Student: What chemical problem does this site on the Streptomyces DUF721 domain-containing protein pose?

Tutor: Its largely helical surface mixes leucines and a tryptophan with glutamines and charged residues, so a binder must cover greasy patches while accommodating their polar neighbours. All structures and binding effects here are model predictions, not measurements.

Student: The target sequence is MGGVMGRWPQIVGDDLANHCVPLRYDEDPAARVLTVSCDSTAWATQLRLLAPQLVARLNADLGQGTVRMIKVVGPGARSAGSGRCGRPAARGPATPTAEALLSPGR

The starting binder, with three helices, is SIDDDIKEALKAFEKFIKDLTNGNEKLIEKLKKMWEKVLRKILENGLSAEEQDKMAKIVYKQMMKIIKKN

Predicted structure:
């Protein structure tokens, strides 16, 4: 999580990083998919164009084989379904309630 | 607006391809015009994410072909 996510602005440049934000990185060796959200259709489309070169840059910086592909999610597009991919937008944390219980309560 | 979105995207595109083209300004302008036409068509016609991906892949292949020639 920290490697790809932490290096995103330096690797892709400030312009793209201001409009496109990595949501998650599936580190499973068979997947290695970086999901990126864009704030407009124009930026989503441009990210789709640049993806092969961005994958090459990410792997050059982080180590070969780190990212296999970039999955693009735009403002009007849904990655897996309408509204939610089975969950609210906070996909990493599955449940806010469970998160709150774990944090303050032992 | 569509025009503002395209203008901003092309600024970043130009910056990105300067490295790929070694600063060849004629090549950069050619690639910018090509990408602008595709972007405008996608945005003005509201093409789906699938169509966006398909067109982006076609343009990428053409772009890299043009860059390799120069």
């Amino acid at each position: 999580m920290g490697g790809v996510m932490g290096r995103w602005p330096q690797i892709v440049g400030d312009d793209l990083a201001n409009h496109c934000v990595p949501l998650r990185y599936d580190e499973d060796p068979a997947a290695r998919v970086l999901t990126v959200s864009c704030d407009s259709t124009a930026w989503a489309t441009q990210l789709r164009l640049l993806a092969p070169q961005l994958v090459a840059r990410l792997n050059a910086d982080l180590g070969q084989g780190t990212v296999r592909m970039i999955k693009v999610v735009g403002p009007g597009a849904r990655s897996a379904g309408s509204g939610r991919c089975g969950r609210p937008a906070a996909r990493g944390p599955a449940t806010p309630t469970a998160e709150a219980l774990l944090s303050p309560g032992r | 607006s569509i025009d503002d979105d395209i203008k901003e995207a092309l600024k970043a595109f130009e910056k990105f391809i300067k490295d790929l083209t070694n600063g060849n300004e004629k090549l950069i302008e050619k690639l910018k015009k090509m990408w602008e036409k595709v972007l405008r068509k996608i945005l003005e016609n509201g093409l789906s994410a699938e169509e966006q991906d398909k067109m982006a892949k076609i343009v990428y292949k053409q772009m890299m072909k043009i860059i390799k020639k120069n």

Every substitution is in the binder, and each variant is built on and compared with the best design so far. Is the variant with p.Ile2Met and p.Ala56Val predicted to bind better or worse than the start?

Tutor: Ile2 has no stable target contact, while Ala56, in helix 3, rests on target Arg48 and Leu49. The prediction is better, and both substitutions carry forward. Met2 stays clear and Val56 keeps the same partners, so the larger valine may fill that space more fully.

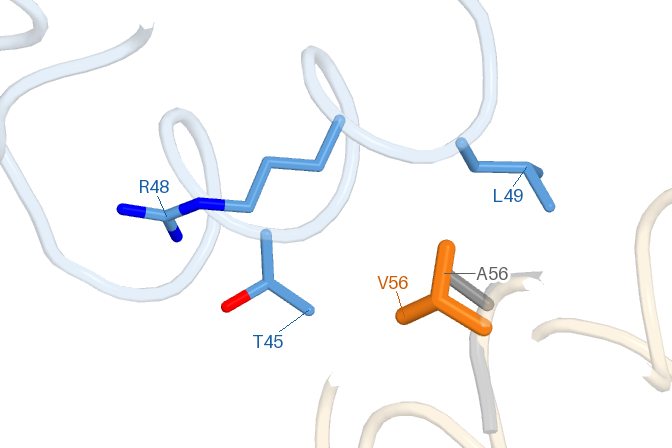
p.Ala56Val beside target Thr45, Arg48 and Leu49, with the old side chain gray, the new one orange and target residues blue. Here and below, any dashes link polar atoms that lie close in one sampled model; a bond that most other predictions lack is treated as absent in the text.

Student: Predict the consequence of p.Phe13Asn, p.Trp35His, p.Lys41Asp and p.Met64Asn.

Tutor: Phe13 in helix 1 covers target Gln46, Leu49 and Leu50. Trp35 in helix 2 meets target Thr45 and Leu49 and hydrogen-bonds to Gln46. Lys41 and Met64 make little or no contact. Engagement is predicted to be far weaker. Asn13 and His35 both hydrogen-bond to target Gln46, but the binder shifts. Smaller, polar groups probably cover the leucines poorly.

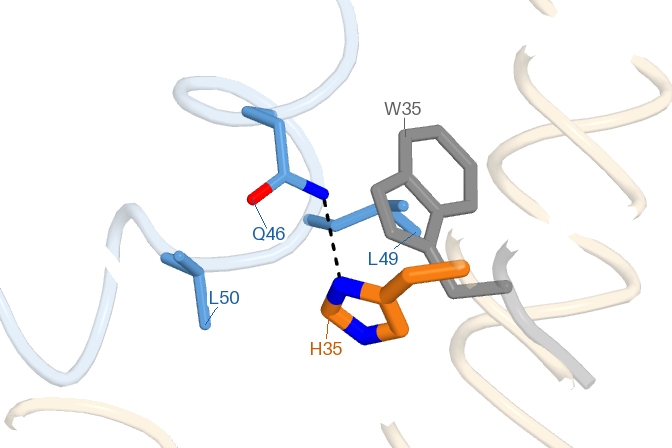
p.Trp35His beside target Gln46, Leu49 and Leu50.

Student: Are p.Lys15Leu and p.Lys41Tyr bad news for predicted binding?

Tutor: Lys15 forms a salt bridge with target Asp15, and Lys41 is free. Yes, predicted binding suffers. Leu15 only grazes target Asp15, and Tyr41 brushes target Thr97. Removing a positive charge beside the aspartate may contribute.

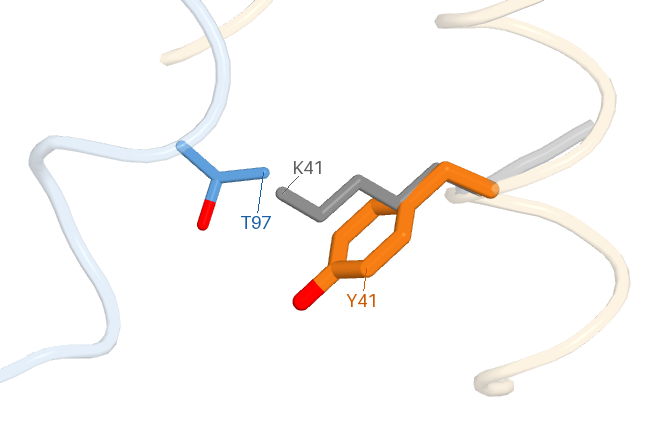
p.Lys41Tyr beside target Thr97.

Student: With p.Ile6Val, p.Glu8Lys, p.Ala9Ile and p.Phe16Leu, is modelled binding tightened or loosened?

Tutor: Ile6 and Glu8 skim the target. Ala9 meets target Trp43, its backbone bonding to Gln46, while Phe16 spans target Leu50, Gln53, Leu54 and Arg57. Loosened, the model suggests. Ile9 adds target Ala42, but the binder's Leu16 retains only target Leu50. Leucine's shape may fit poorly there, though the other changes cloud this.

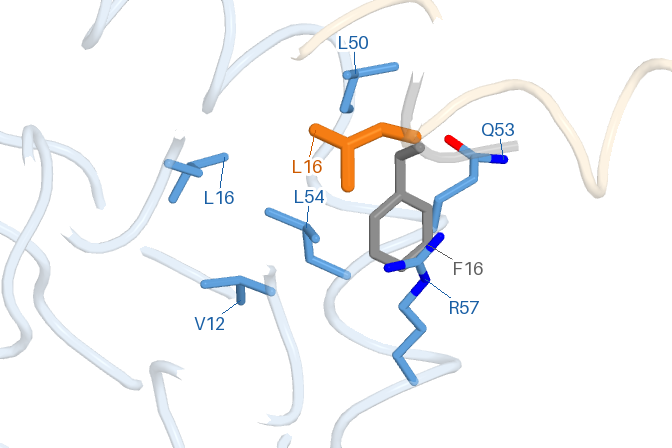
p.Phe16Leu beside target Leu50, Gln53, Leu54 and Arg57.

Student: Do p.Asp5Glu, p.Ala9Val, p.Ala12Ser and p.Phe16Ile give a predicted gain of affinity?

Tutor: Along helix 1, Asp5 touches target Ser40, Ala9 and Ala12 touch target Trp43, and Phe16 spans the patch around target Leu50. Yes, predicted affinity improves, and all four carry forward. Glu5 hydrogen-bonds to target Ser40, and Ser12 to target Gln46. Val9 fits against target Ala42, Trp43 and Gln46, while Ile16 holds target Leu50 and Leu54 and keeps a backbone bond to Arg57. Compact packing plus new hydrogen bonds plausibly explains the shared gain.

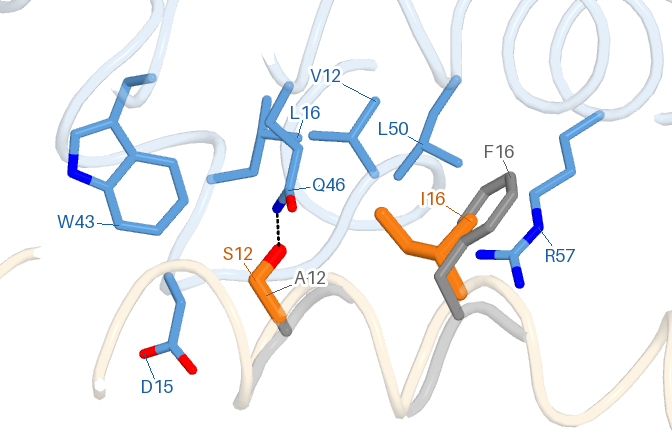
p.Phe16Ile and p.Ala12Ser beside target Trp43, Gln46, Leu50 and Arg57.

Student: Is a variant with p.Glu8Ala, p.Trp35Leu, p.Leu47Ala and p.Val59Ala expected to fare better or worse than the best design so far?

Tutor: Glu8 skims target His19 and Trp43, and loop residue Leu47 is free. Trp35 engages target Thr45, Gln46 and Leu49, and Val59 also meets that leucine. Neither, as the prediction is about the same, so none is kept. Leu35 and Ala59 only graze target Leu49, but Ala8 settles on target Trp43 and Met63 reaches target Leu50, perhaps compensating.

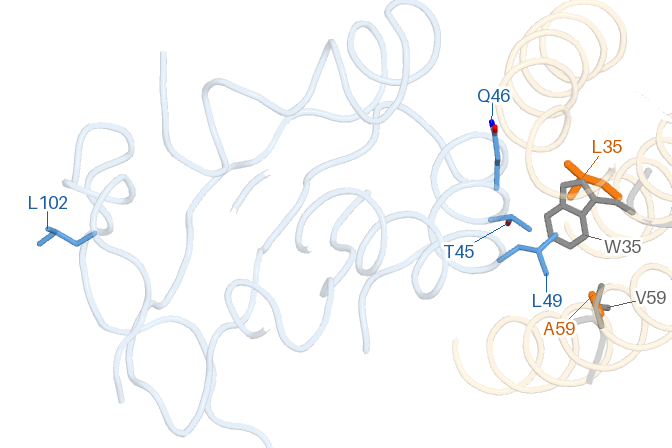
p.Trp35Leu and p.Val59Ala beside target Thr45, Gln46, Leu49 and Leu102.

Student: What should p.Lys37Gln and p.Leu47His do to engagement?

Tutor: Neither original residue has a lasting target contact. The model expects essentially no change, and neither is kept. Gln37 brushes target Ser103 and Pro104, and His47 brushes target Pro93 and Pro96. Such glancing contacts probably add little.

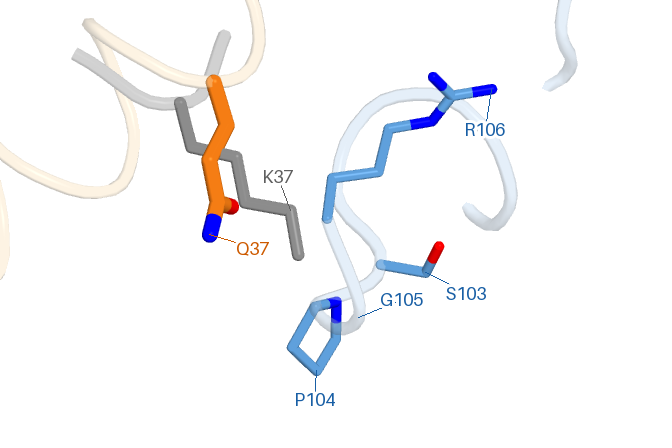
p.Lys37Gln beside target Ser103 and Pro104.

Student: Is there bad news in p.Ser12Thr, p.Ile16Leu, p.Leu20Asn and p.Gln52Tyr?

Tutor: Ser12 bonds to target Gln46, Ile16 holds target Leu50 and Leu54, Leu20 leans on target Gln53, and Gln52 skims the region around target Thr45. Yes, predicted binding suffers greatly. Yet Thr12 and the binder's Leu16 keep their partners, Asn20 hydrogen-bonds to target Gln53, and Tyr52 to target Thr45. Phe13 leaves target Gln46, but the contacts hardly explain so large a drop.

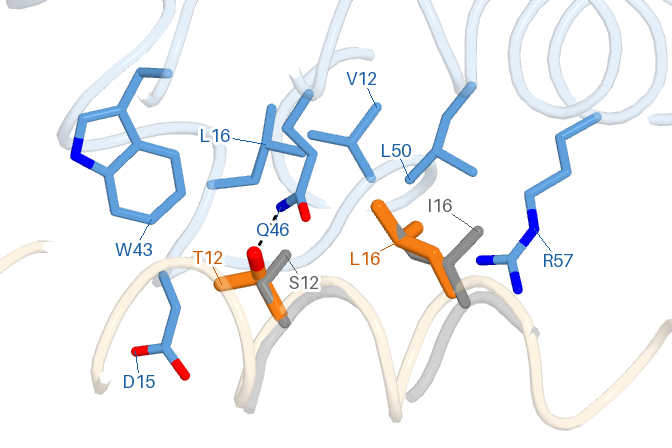
p.Ile16Leu and p.Ser12Thr beside target Trp43, Gln46, Leu50 and Arg57.

Student: Do p.Val9Phe, p.Asp19Glu, p.Leu20Phe and p.Leu47Ser tighten or loosen computed binding?

Tutor: Val9 sits against target Ala42, Trp43 and Gln46, Asp19 pairs with target Arg57, Leu20 meets target Gln53, and Leu47 is free. They loosen it, going by the prediction. The replacements keep those partners, but the binder shifts, Glu5 loses target Ser40, and Glu8 approaches the like-charged target Asp15. The bulkier rings may displace helix 1.

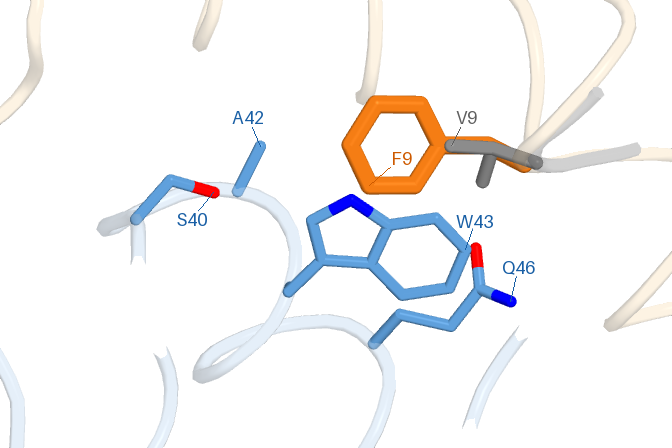
p.Val9Phe beside target Ser40, Ala42, Trp43 and Gln46.

Student: Are p.Ile17Leu and p.Leu39Met predicted to be gain-of-affinity substitutions?

Tutor: Ile17 grazes target Leu50, and Leu39, in helix 2, rests on target Ala42 and Thr45. No, they reduce predicted affinity. Leu17 loses contact, Met39 keeps only target Ala42, and Ser12 loses its bond to target Gln46. Side-chain shape seems to matter even when greasiness is preserved.

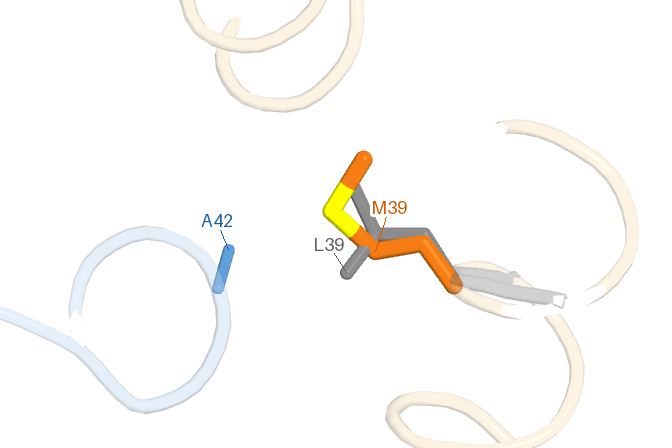
p.Leu39Met beside target Ala42.

Student: Is a variant with p.Glu8Ala, p.Phe13Tyr, p.Asp19Pro and p.Ala49Glu predicted to bind better or worse?

Tutor: Glu8 skims target His19 and Trp43, Phe13 covers target Gln46, Leu49 and Leu50, Asp19 pairs with target Arg57, and Ala49 is free. Better, the model predicts, and all four carry forward. Ala8 rests on target Trp43, Tyr13 still covers the leucines, and Glu49 forms a salt bridge with target Arg48. Pro19 gives up the bridge to target Arg57, so the gains together apparently outweigh that loss.

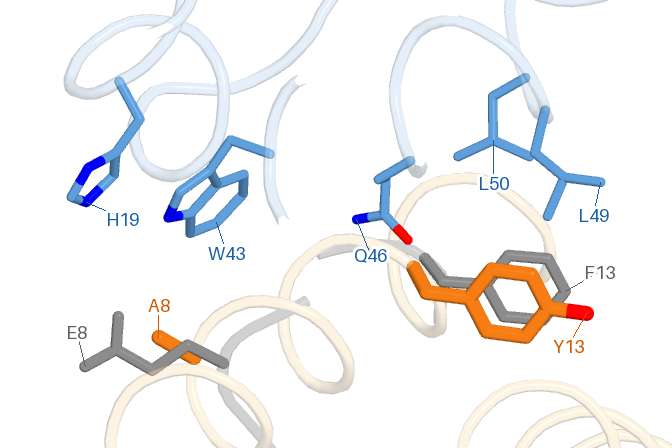
p.Phe13Tyr and p.Glu8Ala beside target His19, Trp43, Leu49 and Leu50.

Student: Predict the effect of p.Lys15Arg, p.Ile42His, p.Leu43Asn and p.Ile58Ala.

Tutor: Lys15 pairs with target Asp15, and Ile42 grazes target Thr45. Leu43 meets target Thr41 and Ala42, and Ile58 meets target Ala98 and Leu102. Predicted engagement is about unchanged, and none is kept. Ala58 loses contact, and the bridges from binder positions 15 and 49 disappear, though Arg15 stays near target Asp15. New hydrogen bonds, from Asn43 to target Ala42's backbone and Gln52 to target Arg48, may compensate.

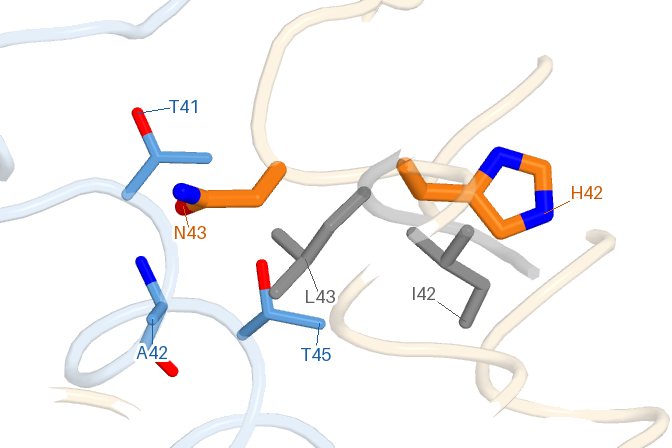
p.Leu43Asn and p.Ile42His beside target Thr41, Ala42 and Thr45.

Student: Do p.Leu43Tyr and p.Lys54Arg spell trouble?

Tutor: Leu43 lies against target Thr41 and Ala42, while Lys54 brushes target Thr95. Yes, binding is expected to suffer. Tyr43 keeps only target Ala42, Arg54 makes no stable contact, and helix 3 loses contacts with target Leu101 and Leu102. Since asparagine seems tolerated at binder position 43, tyrosine's bulk is a possible cause.

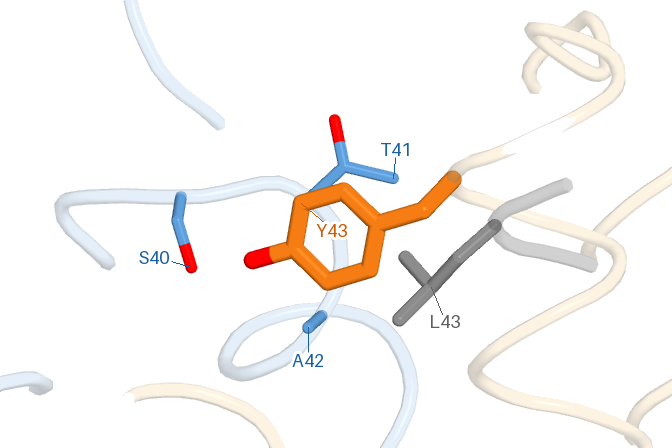
p.Leu43Tyr beside target Ser40, Thr41 and Ala42.

Student: With p.Glu5Lys, p.Tyr13Glu, p.Lys41Arg and p.Tyr60Arg, is predicted binding tighter or looser?

Tutor: Glu5 bonds to target Ser40 near the like-charged Asp39, Tyr13 covers target Leu49 and Leu50, and Lys41 now touches target Leu101. Tyr60 meets target Leu49 and Pro52 and bonds to Gln53. Much looser, by the look of the prediction. Lys5 loses its hydrogen bond, Glu13 keeps only target Leu50, Arg41 detaches, and Arg60 bonds to the backbone of target Arg48 and Leu49. Replacing rings with charges beside leucines is probably costly.

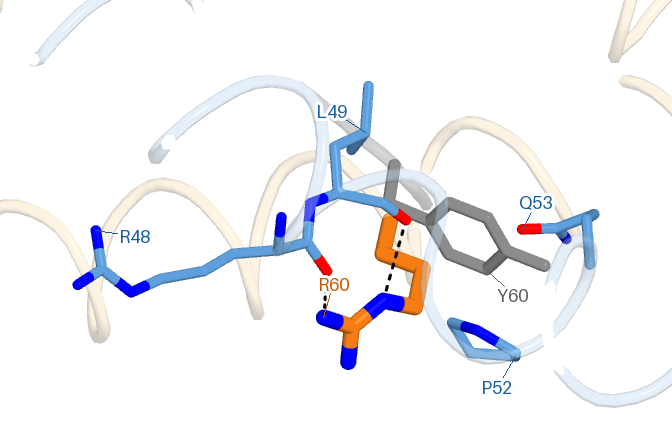
p.Tyr60Arg beside target Arg48, Leu49, Pro52 and Gln53.

Student: Is a gain in affinity expected with p.Glu5Tyr, p.Ser12Ala, p.Ile42Tyr and p.Ile58Pro?

Tutor: Glu5 and Ser12 hydrogen-bond to target Ser40 and Gln46 respectively, Ile42 grazes target Thr45, and Ile58 meets target Ala98 and Leu102. No, predicted affinity falls sharply. Tyr5 reaches target Ala42 and Trp43, and Tyr42 rests on target Thr45, but both original hydrogen bonds vanish. Pro58 loses contact and, lacking a backbone amide hydrogen, may also distort helix 3.

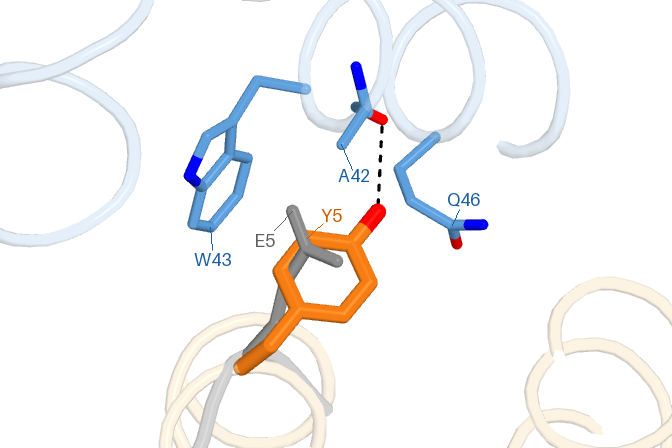
p.Glu5Tyr beside target Ala42, Trp43 and Gln46.

Student: Is the variant with p.Lys11Asp, p.Leu20Glu, p.Trp35Leu and p.Ile58Lys predicted to bind better or worse?

Tutor: Lys11 touches target Asp15, and Leu20 target Gln53. Trp35 engages target Thr45, Gln46 and Leu49, and Ile58 target Ala98 and Leu102. Worse, according to the model. Glu20 gains a salt bridge to target Arg57, but Asp11 and Lys58 detach, Leu35 keeps only faint contact, and Tyr13 leaves target Leu49. Earlier variants tolerate Leu35 and lost contact at position 58, so the losses may be cumulative.

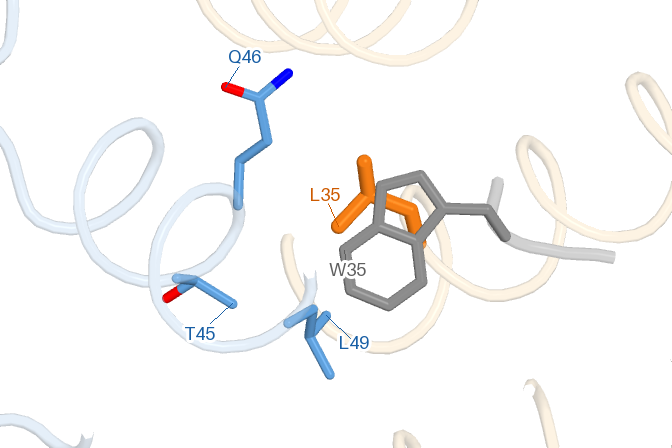
p.Trp35Leu beside target Thr45, Gln46 and Leu49.

Student: What follows for engagement from p.Lys11Glu, p.Tyr13Glu, p.Leu20Ala and p.Lys54Ile?

Tutor: Lys11 touches target Asp15, Tyr13 covers target Leu49 and Leu50, Leu20 meets target Gln53, and Lys54 brushes target Thr95. Far weaker engagement is predicted. Glu13 hydrogen-bonds to target Gln46 but abandons the leucines, and the other replacements make no stable contact. Val9 and Ser12 lose their bonds to that glutamine. Again, losing the ring at position 13 is a likely contributor.

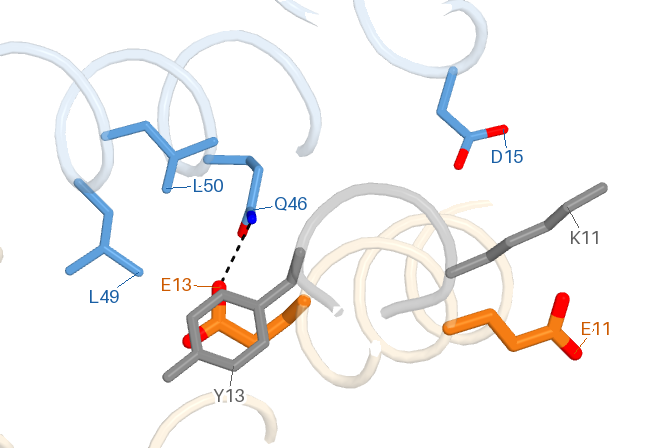
p.Tyr13Glu and p.Lys11Glu beside target Asp15, Gln46, Leu49 and Leu50.

Student: Are p.Lys11Asp, p.Lys18Tyr, p.Leu20Glu and p.Val59Ala bad news?

Tutor: Lys11 touches target Asp15, Lys18 is free, Leu20 meets target Gln53, and Val59 meets target Leu49 and Leu102. No, the prediction is neutral, and none is kept. Asp11 and Tyr18 stay clear and Ala59 only grazes target Leu49, while Glu20's bridge to target Arg57 may offset the losses. This suggests that the earlier variant sharing Asp11 and Glu20 suffers from its changes at 35 and 58.

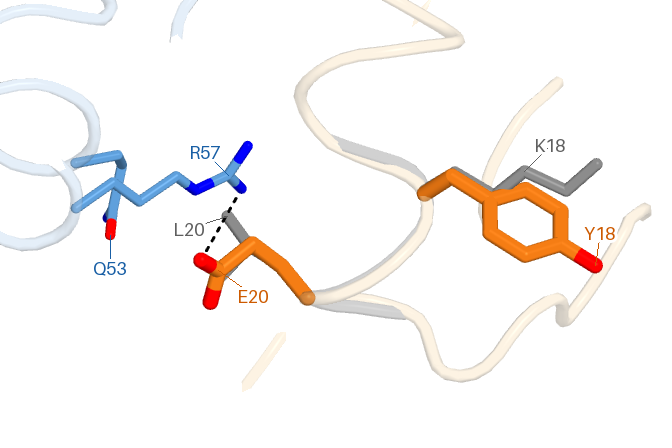
p.Leu20Glu and p.Lys18Tyr beside target Gln53 and Arg57.

Student: Which design is best overall?

Tutor: It combines p.Ile2Met, p.Asp5Glu, p.Glu8Ala, p.Ala9Val, p.Ala12Ser, p.Phe13Tyr, p.Phe16Ile, p.Asp19Pro, p.Ala49Glu and p.Ala56Val. It is predicted to bind far better than the start, with a confidently modelled interface. Its sequence is SMDDEIKAVLKSYEKIIKPLTNGNEKLIEKLKKMWEKVLRKILENGLSEEEQDKMVKIVYKQMMKIIKKN

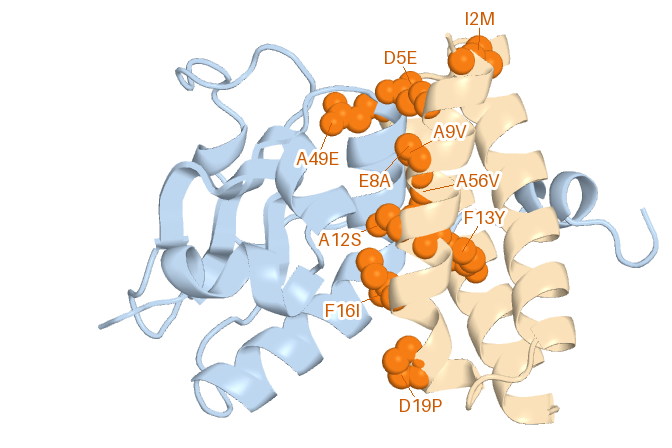
The final complex, with the target pale blue, the binder pale orange and side chains that differ from the start as orange spheres.

Student: So what does this target want from a binder?

Tutor: The predictions favor hydrophobic cover over target Leu49, Leu50 and Leu54, from an aromatic ring at binder position 13 and isoleucine at 16, supported by Trp35, Val56 and Tyr60. Around target Ala42, Trp43 and Gln46, they favor compact Ala8, Val9 and Ser12, the serine supplying a hydrogen bond, with Leu39 alongside. At the edges, Glu5 bonds to target Ser40, while Lys15 and Glu49 complement target Asp15 and Arg48, though those salt bridges appear dispensable.

Because substitutions come in groups, individual roles remain inferences. Still, the predictions argue against swapping the ring at binder position 13 for a small polar or charged group, and against leucine at 16, bulk at 9 or 43, and proline at 58. Extra hydrogen bonds do not appear to make up for leaving the target's leucines uncovered.